Designing a nanobody against a Mucilaginibacter VOC domain protein

How does a binder grip a surface where greasy side chains sit among charged ones? This site, on a VOC domain-containing protein from Mucilaginibacter, mixes the two, mostly along strands. A nanobody must cover the hydrophobic patches without leaving the charges buried and unpaired.

Target: MKKIEGLRKIAIRLNGTTSKAYEMLAENVIGSKKILAAPGLTVYVLVDGTIMELYGPGADFPAYLFADSDVVVSYRVSNLDEALVELTRSGAEVVAVMDCDQGSFRFCHIRITGQSLFGIYEERELSTAS

Starting nanobody: QVQLVESGGGSVQPGESLRLSCQASGRSVSELVMAWYRQAPGKQRELVARIFVDGDTDYGDSAWGRFTISRDNTRNTVYLQMTSLNVEDTAVYYCNGFLYGTKGFGSKARYWGRGTQVTVSS

Backbone model:
Amino acid sequence: MKKIEGLRKIAIRLNGTTSKAYEMLAENVIGSKKILAAPGLTVYVLVDGTIMELYGPGADFPAYLFADSDVVVSYRVSNLDEALVELTRSGAEVVAVMDCDQGSFRFCHIRITGQSLFGIYEERELSTAS
Amino acid sequence: QVQLVESGGGSVQPGESLRLSCQASGRSVSELVMAWYRQAPGKQRELVARIFVDGDTDYGDSAWGRFTISRDNTRNTVYLQMTSLNVEDTAVYYCNGFLYGTKGFGSKARYWGRGTQVTVSS
């Protein structure tokens, strides 16, 4: 089945006094649901399925993640291997990779010279609703 | 590693109530988005009820107003209280756990129980 693919995840680094504004925004978005609460890190799923990750003081994350920007967007693609071929031809460098769920979820962080880091990932849907 | 074990299924008559339990091990149910799904023969698995890490809930259309999901962190157990059961509620009911990762990738892991049969017949 062909799916419309696009931006699905936003990771935001929050500094001290600005973290409250984003948390208030996320908590007041109609239909948002909290799917993770950890020290310094809160994650919401928005009504349209977009994931919003708020990395505040004390949150754990790899040092590279916010090296270029306080905002890292990620795109869901239908075929990660094909996307990587196209991106590599355009000069993309794979910064980090994660495979989990025996290949049902594959994620790459990508950098193109002169551009900020972004993510691309493939997630296979099961036959059941999730 | 998370393991989920359902119990409380059985045969009941229309109009009766039944409570399903899902015992988790390996992680606290408070760290997971927990859900009940069901699958009737020849149908796709469908969401019945879901409870988020902050305790907020949502329900599938077939369950609204009749079923209640709840969580007991002390017993590491999630419940589905079903009332006003009818024959169309006959299905295998599955417990599901969803873990969102914190390693900067936002990985997603899903855990399923084996299911427990609920049969509603006169």

All structures here are computed, as is every verdict on whether binding rises, falls or holds; nothing is measured. Numbering runs sequentially along each chain and follows no antibody scheme. Every swap is in the binder, and each variant is built on the current lead, initially the starting nanobody.

1. Does predicted binding survive F52D and V53L intact? No, it weakens sharply. In the binder's CDR2, Phe52 rests on the target's Lys33 and Ile35, and Val53 on its Lys34 and Ile35. The variant has no reliable pose. Trading a ring for a charge beside Ile35 may be costly, but the leucine could also contribute.

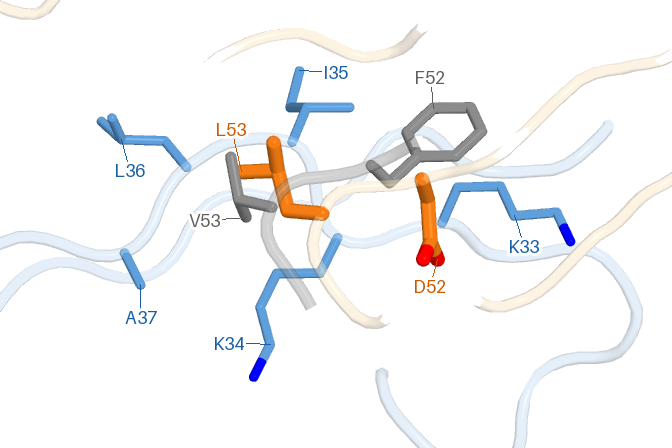
F52D and V53L near target Lys33, Lys34 and Ile35, with old side chains gray, new ones orange and target residues blue. Throughout, dashed lines are the polar contacts of just the one model drawn; only those that persist from model to model count as bonds in the text.

2. Rate F98I, G104S and A109D: helpful, harmful or neutral? Neutral, by prediction. All three CDR3 positions start with only glancing contacts. Ile98 makes no lasting contact, Ser104 meets the target's Met98, and Asp109 hydrogen-bonds to the backbone of the target's Asp101, bringing like charges close. The pose shifts, adding backbone hydrogen bonds but pulling the binder's Tyr100 off the target's Leu36 and Val43. Gains and losses seem to cancel, and the current lead stays.

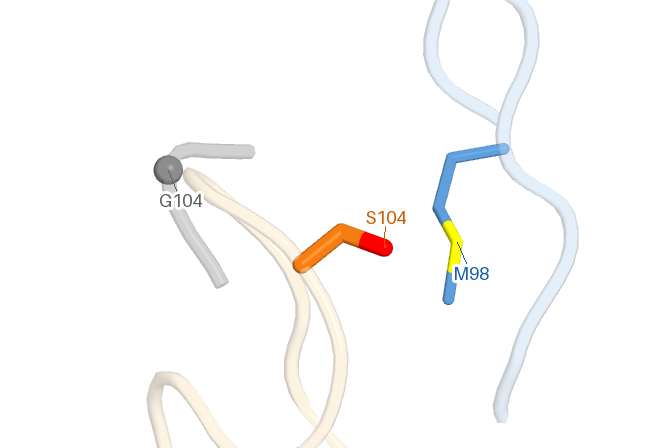
G104S beside target Met98, with the old binder laid onto the new pose.

3. Do Y100P, G101S and F105Y weaken the modelled interaction? Yes, greatly. In CDR3, the binder's Tyr100 lies against the target's Ile35, Leu36, Val43 and Ile51 and hydrogen-bonds to its Glu53. The binder's Gly101 grazes target Leu36, while its Phe105 nestles against target Ala96, Val97, Met98, Phe107 and His109. With both well-packed rings altered and no dependable pose, the blame cannot be divided.

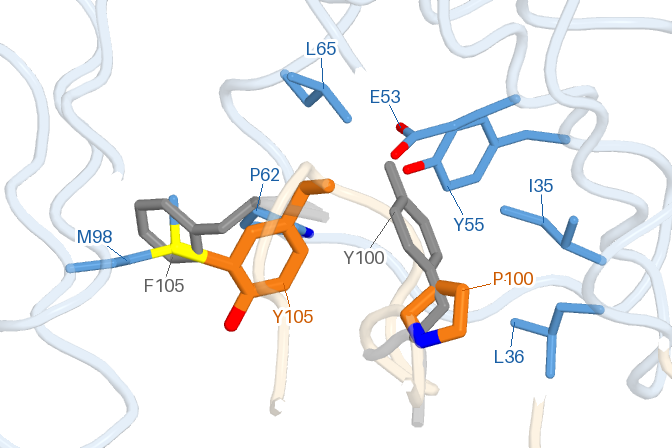
Y100P and F105Y among target Ile35, Leu36, Glu53 and Met98.

4. Could you say whether F105L and G106I are likely to hurt binding? Yes, they likely do. Leucine offers less surface than the binder's Phe105, and isoleucine adds bulk where its Gly106 skims the target's Lys9, Glu53 and Phe105. Either might explain why the variant cannot be placed with confidence.

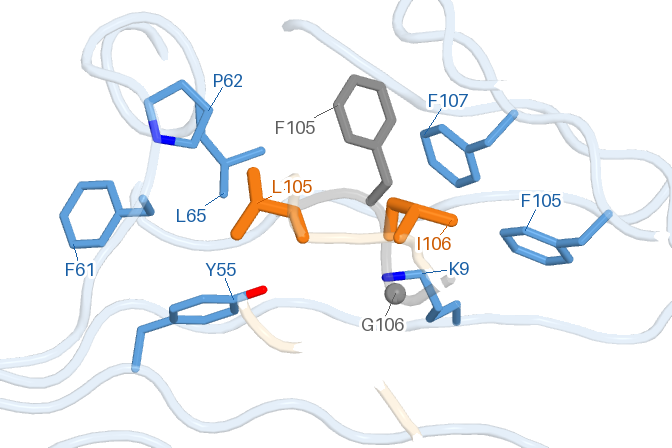
F105L and G106I near target Lys9, Phe105 and Phe107.

5. Does Y100L compromise predicted binding relative to the current lead? Yes, severely. This lone swap leaves no trustworthy pose. Leucine is hydrophobic, but it lacks tyrosine's broad ring and cannot hydrogen-bond to the target's Glu53, which suggests that greasiness alone is not enough here.

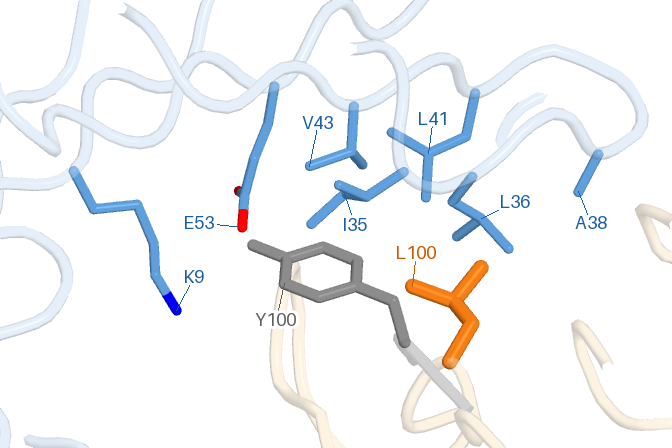
Y100L among target Ile35, Leu36, Val43 and Glu53.

6. Does modelled binding come through F52W and D54W intact? No, it falls steeply. The binder's Phe52 and Asp54 lie along the target's Lys33 to Ile35 stretch, with Asp54 against Lys34. Two tryptophans may crowd this strand, and one removes an acid from beside a lysine. No clear pose emerges.

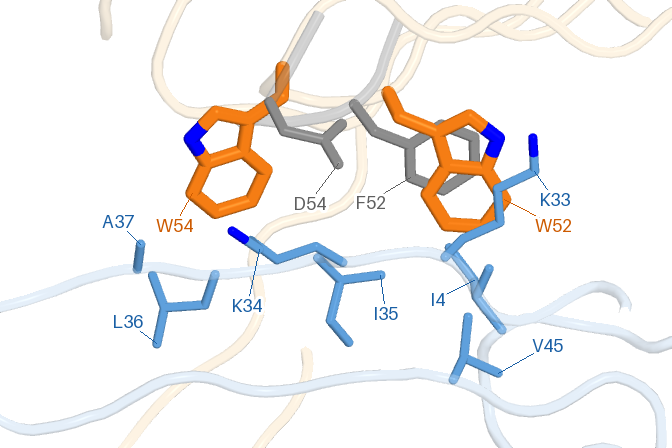
F52W and D54W along target Lys33, Lys34 and Ile35.

7. How do D54S and F105Y rate: help, harm or neither? They are predicted to do great harm. Serine removes the binder's negative charge near target Lys34, while tyrosine brings a hydroxyl to the largely nonpolar patch around target Met98. The pose is too uncertain to show which matters.

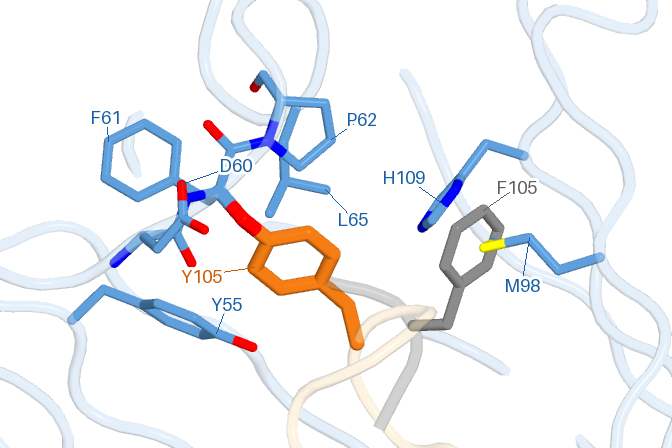
F105Y near target Tyr55, Met98 and His109.

8. Do F105Y, G106P and K108L loosen the computed interaction? Yes, by a wide margin. Besides adding that hydroxyl, the variant stiffens CDR3 with proline and gives up the salt bridge from the binder's Lys108 to the target's Glu123. Any of these could account for the lack of a settled pose.

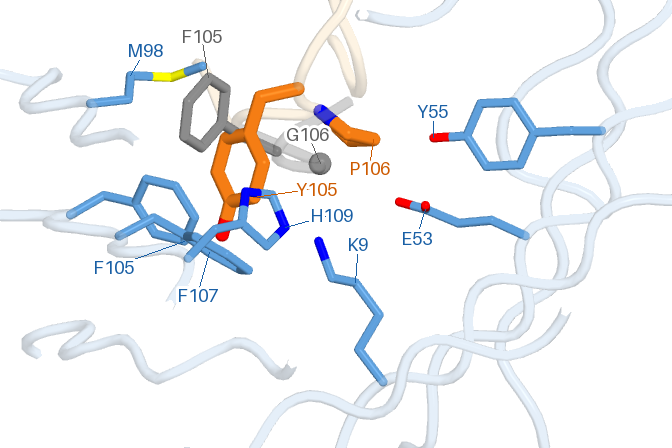
F105Y and G106P near target Lys9, Met98 and Phe107, with the variant laid onto the earlier pose.

9. Would you expect F52Y and S107Y to hurt the interaction? No, they should help. The binder's Tyr52 keeps the ring contacts with target Lys33 and Ile35. Its Ser107 touches target Met98 and Phe105, whereas Tyr107 spans target Met98, Cys100 and Asp101 and hydrogen-bonds to the last. The binder's Asp58 also gains a salt bridge to target Lys33, though its Thr102 leaves target Leu36. The added polar pairings plausibly help, and both swaps enter the current lead.

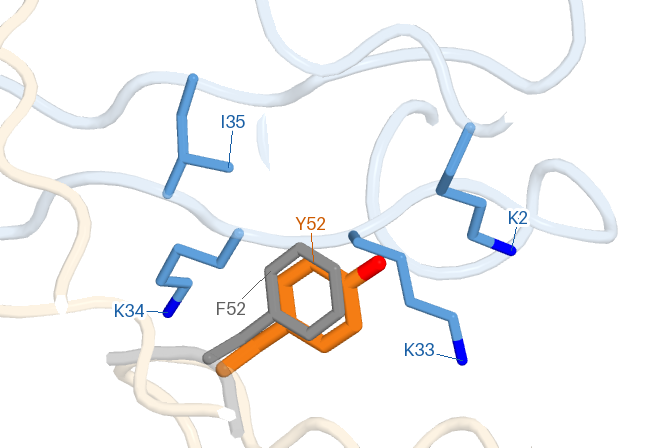
F52Y beside target Lys33, Lys34 and Ile35.

10. Do Y52D, D56N and K108G set predicted binding back from the current lead? Yes, far back. The binder gives up its ring on target Ile35, Asp56's salt bridge to target Lys33, and Lys108's links to target Glu123 and the Glu5 backbone. No credible pose remains to separate these losses.

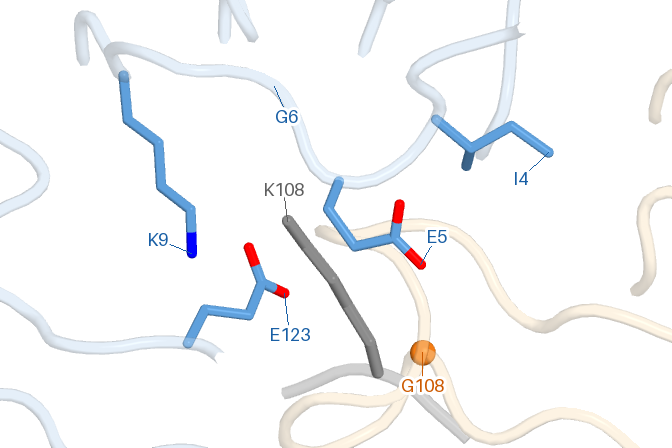
K108G near target Glu5 and Glu123, with the variant laid onto the earlier pose.

11. Is computed binding intact after D58E and Y100T? No, it is much weaker. Glutamate keeps the charge that pairs the binder's Asp58 with target Lys33, but threonine is probably too short to cover the hydrophobic patch and reach target Glu53. The pose is unreliable. Given variant 5, losing the binder's Tyr100 is the likelier cause.

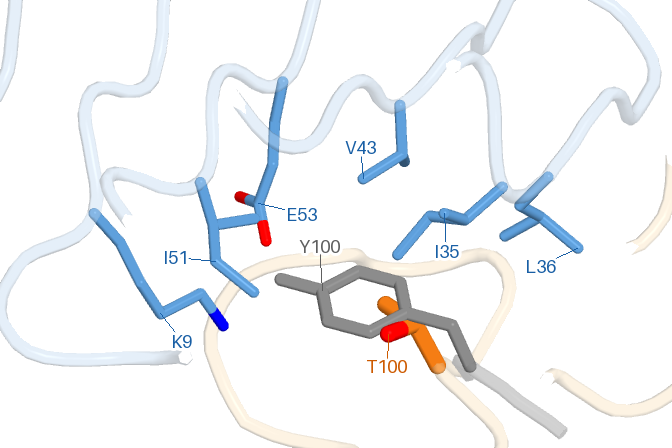
Y100T among target Ile35, Val43, Ile51 and Glu53.

12. Are Y52N, G106Y and Y107F helpful, harmful or neutral? Very harmful, the prediction says. Asparagine removes the ring on target Ile35, tyrosine fills a place held by glycine, and phenylalanine lacks the hydroxyl for bonding to target Asp101. Without a convincing pose, no single swap can be blamed.

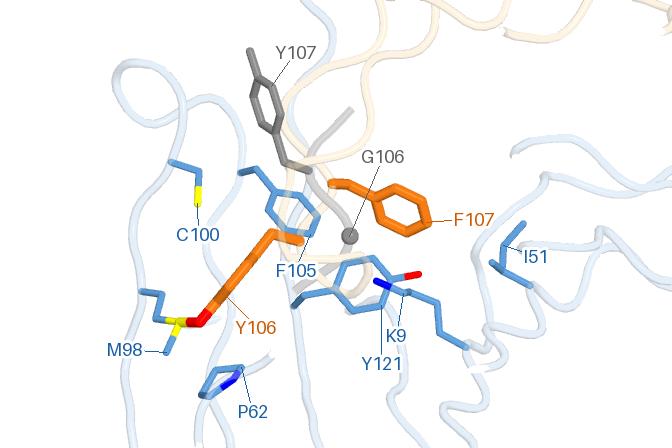
G106Y and Y107F near target Lys9, Met98, Cys100 and Phe105.

13. Do D56N, Y107E and K108R weaken the predicted interaction? No, it tightens. The binder's Asn56 still touches target Lys33 without the salt bridge, and Glu107 only brushes the surface that Tyr107 covers. Arg108, however, keeps the bridge to target Glu123 and adds packing on target Asp101 and Phe105. Elsewhere, the binder's Arg110 pairs with target Asp101, its Asp54 hydrogen-bonds to the target's Lys34 backbone, and its Thr102 regains target Leu36. These gains apparently outweigh the losses, and all three swaps join the current lead.

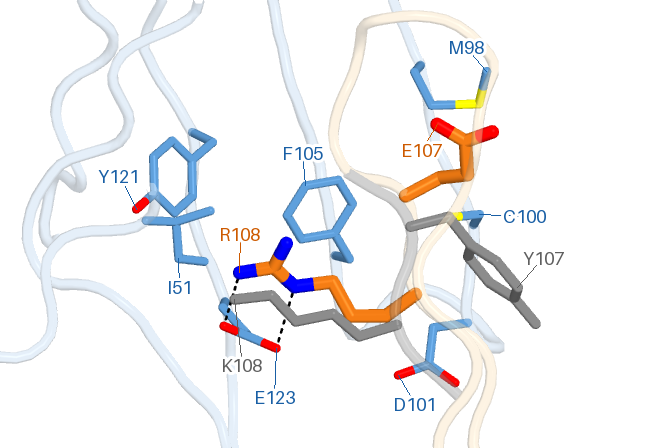
Y107E and K108R near target Met98, Asp101, Phe105 and Glu123.

14. Could you tell whether A109Y is likely to hurt binding? No, it should help. The binder's Ala109 hardly reaches target Asp101, while Tyr109 lies against both Cys100 and Asp101 of the target. The binder's Arg108 loses its contact with Asp101, but the ring's extra coverage seems to more than compensate. This swap is carried forward.

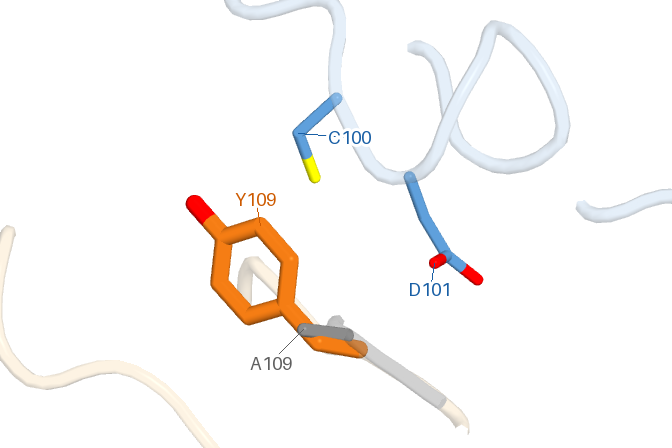
A109Y beside target Cys100 and Asp101.

15. Do Y52G and D58A compromise modelled binding against the current lead? Yes, heavily. The swaps strip the binder of its ring on target Lys33 and Ile35 and of its remaining salt bridge to Lys33. CDR2 probably has too little left to hold this strand, and the pose becomes uncertain.

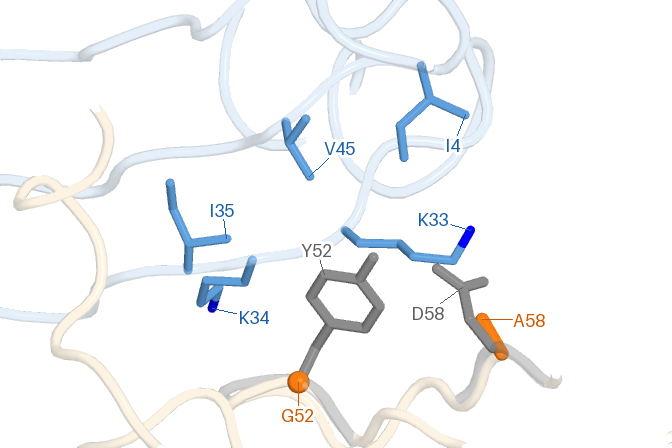
Y52G and D58A near target Lys33 and Ile35, with the variant laid onto the earlier pose.

16. Does predicted binding survive D54S, F105L and Y109F unharmed? No, it drops sharply. The binder's Asp54 hydrogen-bonds to the target's Lys34 backbone, its Phe105 covers the patch around target Met98, and its Tyr109 rests on target Cys100 and Asp101. Each swap trims a contacting side chain, and with no firm pose their effects cannot be untangled.

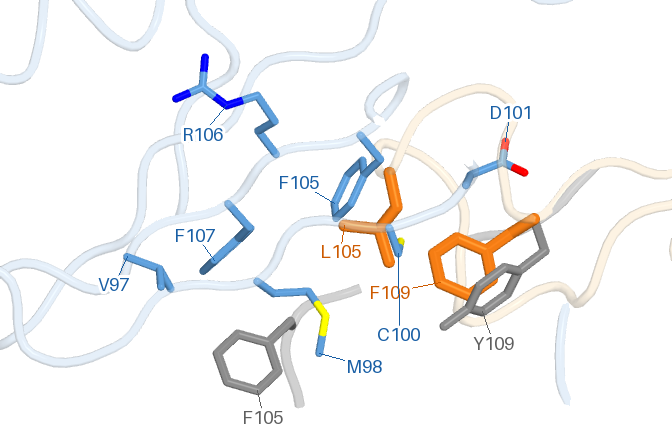
F105L and Y109F near target Met98, Cys100, Asp101 and Phe107, with the variant laid onto the earlier pose.

17. Rate Y100K: does it help, hurt or change nothing? It is predicted to hurt badly. Lysine could in principle pair with target Glu53, but it brings a flexible, charged chain to the target's Ile35, Leu36, Val43 and Ile51. No secure pose results. Together with the leucine result, this suggests the position needs both a ring and a polar tip.

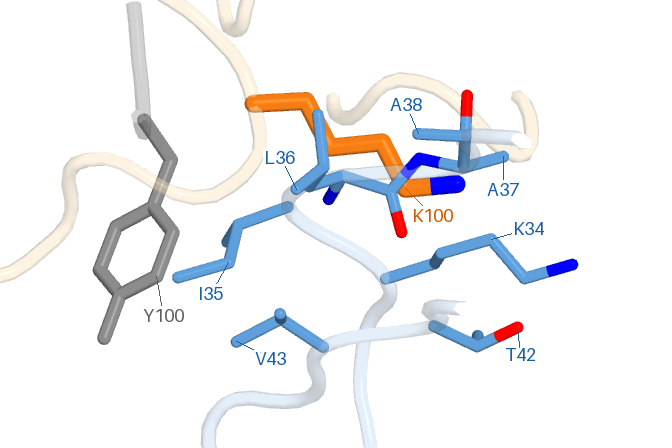
Y100K near target Ile35, Leu36 and Val43, with the variant laid onto the earlier pose.

The best design overall is variant 14, which carries F52Y, D56N, Y107E (by way of S107Y), K108R and A109Y. Its modelled interface is confident, and its predicted binding is far better than the starting nanobody's.

Final nanobody: QVQLVESGGGSVQPGESLRLSCQASGRSVSELVMAWYRQAPGKQRELVARIYVDGNTDYGDSAWGRFTISRDNTRNTVYLQMTSLNVEDTAVYYCNGFLYGTKGFGERYRYWGRGTQVTVSS

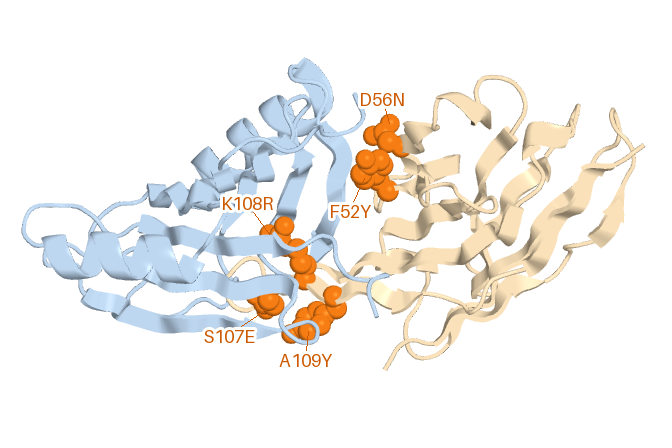
The final complex, with the target pale blue, the binder pale orange and side chains that differ from the start as orange spheres.

What does this target want? The predictions favor tyrosine at binder position 100, covering the hydrophobic patch and bonding to target Glu53. They also favor phenylalanine at 105 against target Met98 and Phe107, although that position is only ever changed alongside others. In CDR2, they favor phenylalanine or tyrosine at 52 over target Ile35, with Val53 and Asp54 along target Lys34 and an acid at 58 for target Lys33. Toward the end of CDR3, they favor basic side chains at 108 and 110, both paired with target Glu123 in the final model, and tyrosine at 109 on target Cys100 and Asp101. Binder positions 56 and 107 appear more forgiving.

The clearest thing to avoid is replacing the binder's Tyr100. On the weaker evidence of combined swaps, the predictions also disfavor small residues or tryptophan at 52, replacing Asp54 or Gly106, leucine or tyrosine at 105, and losing the positive charge at 108.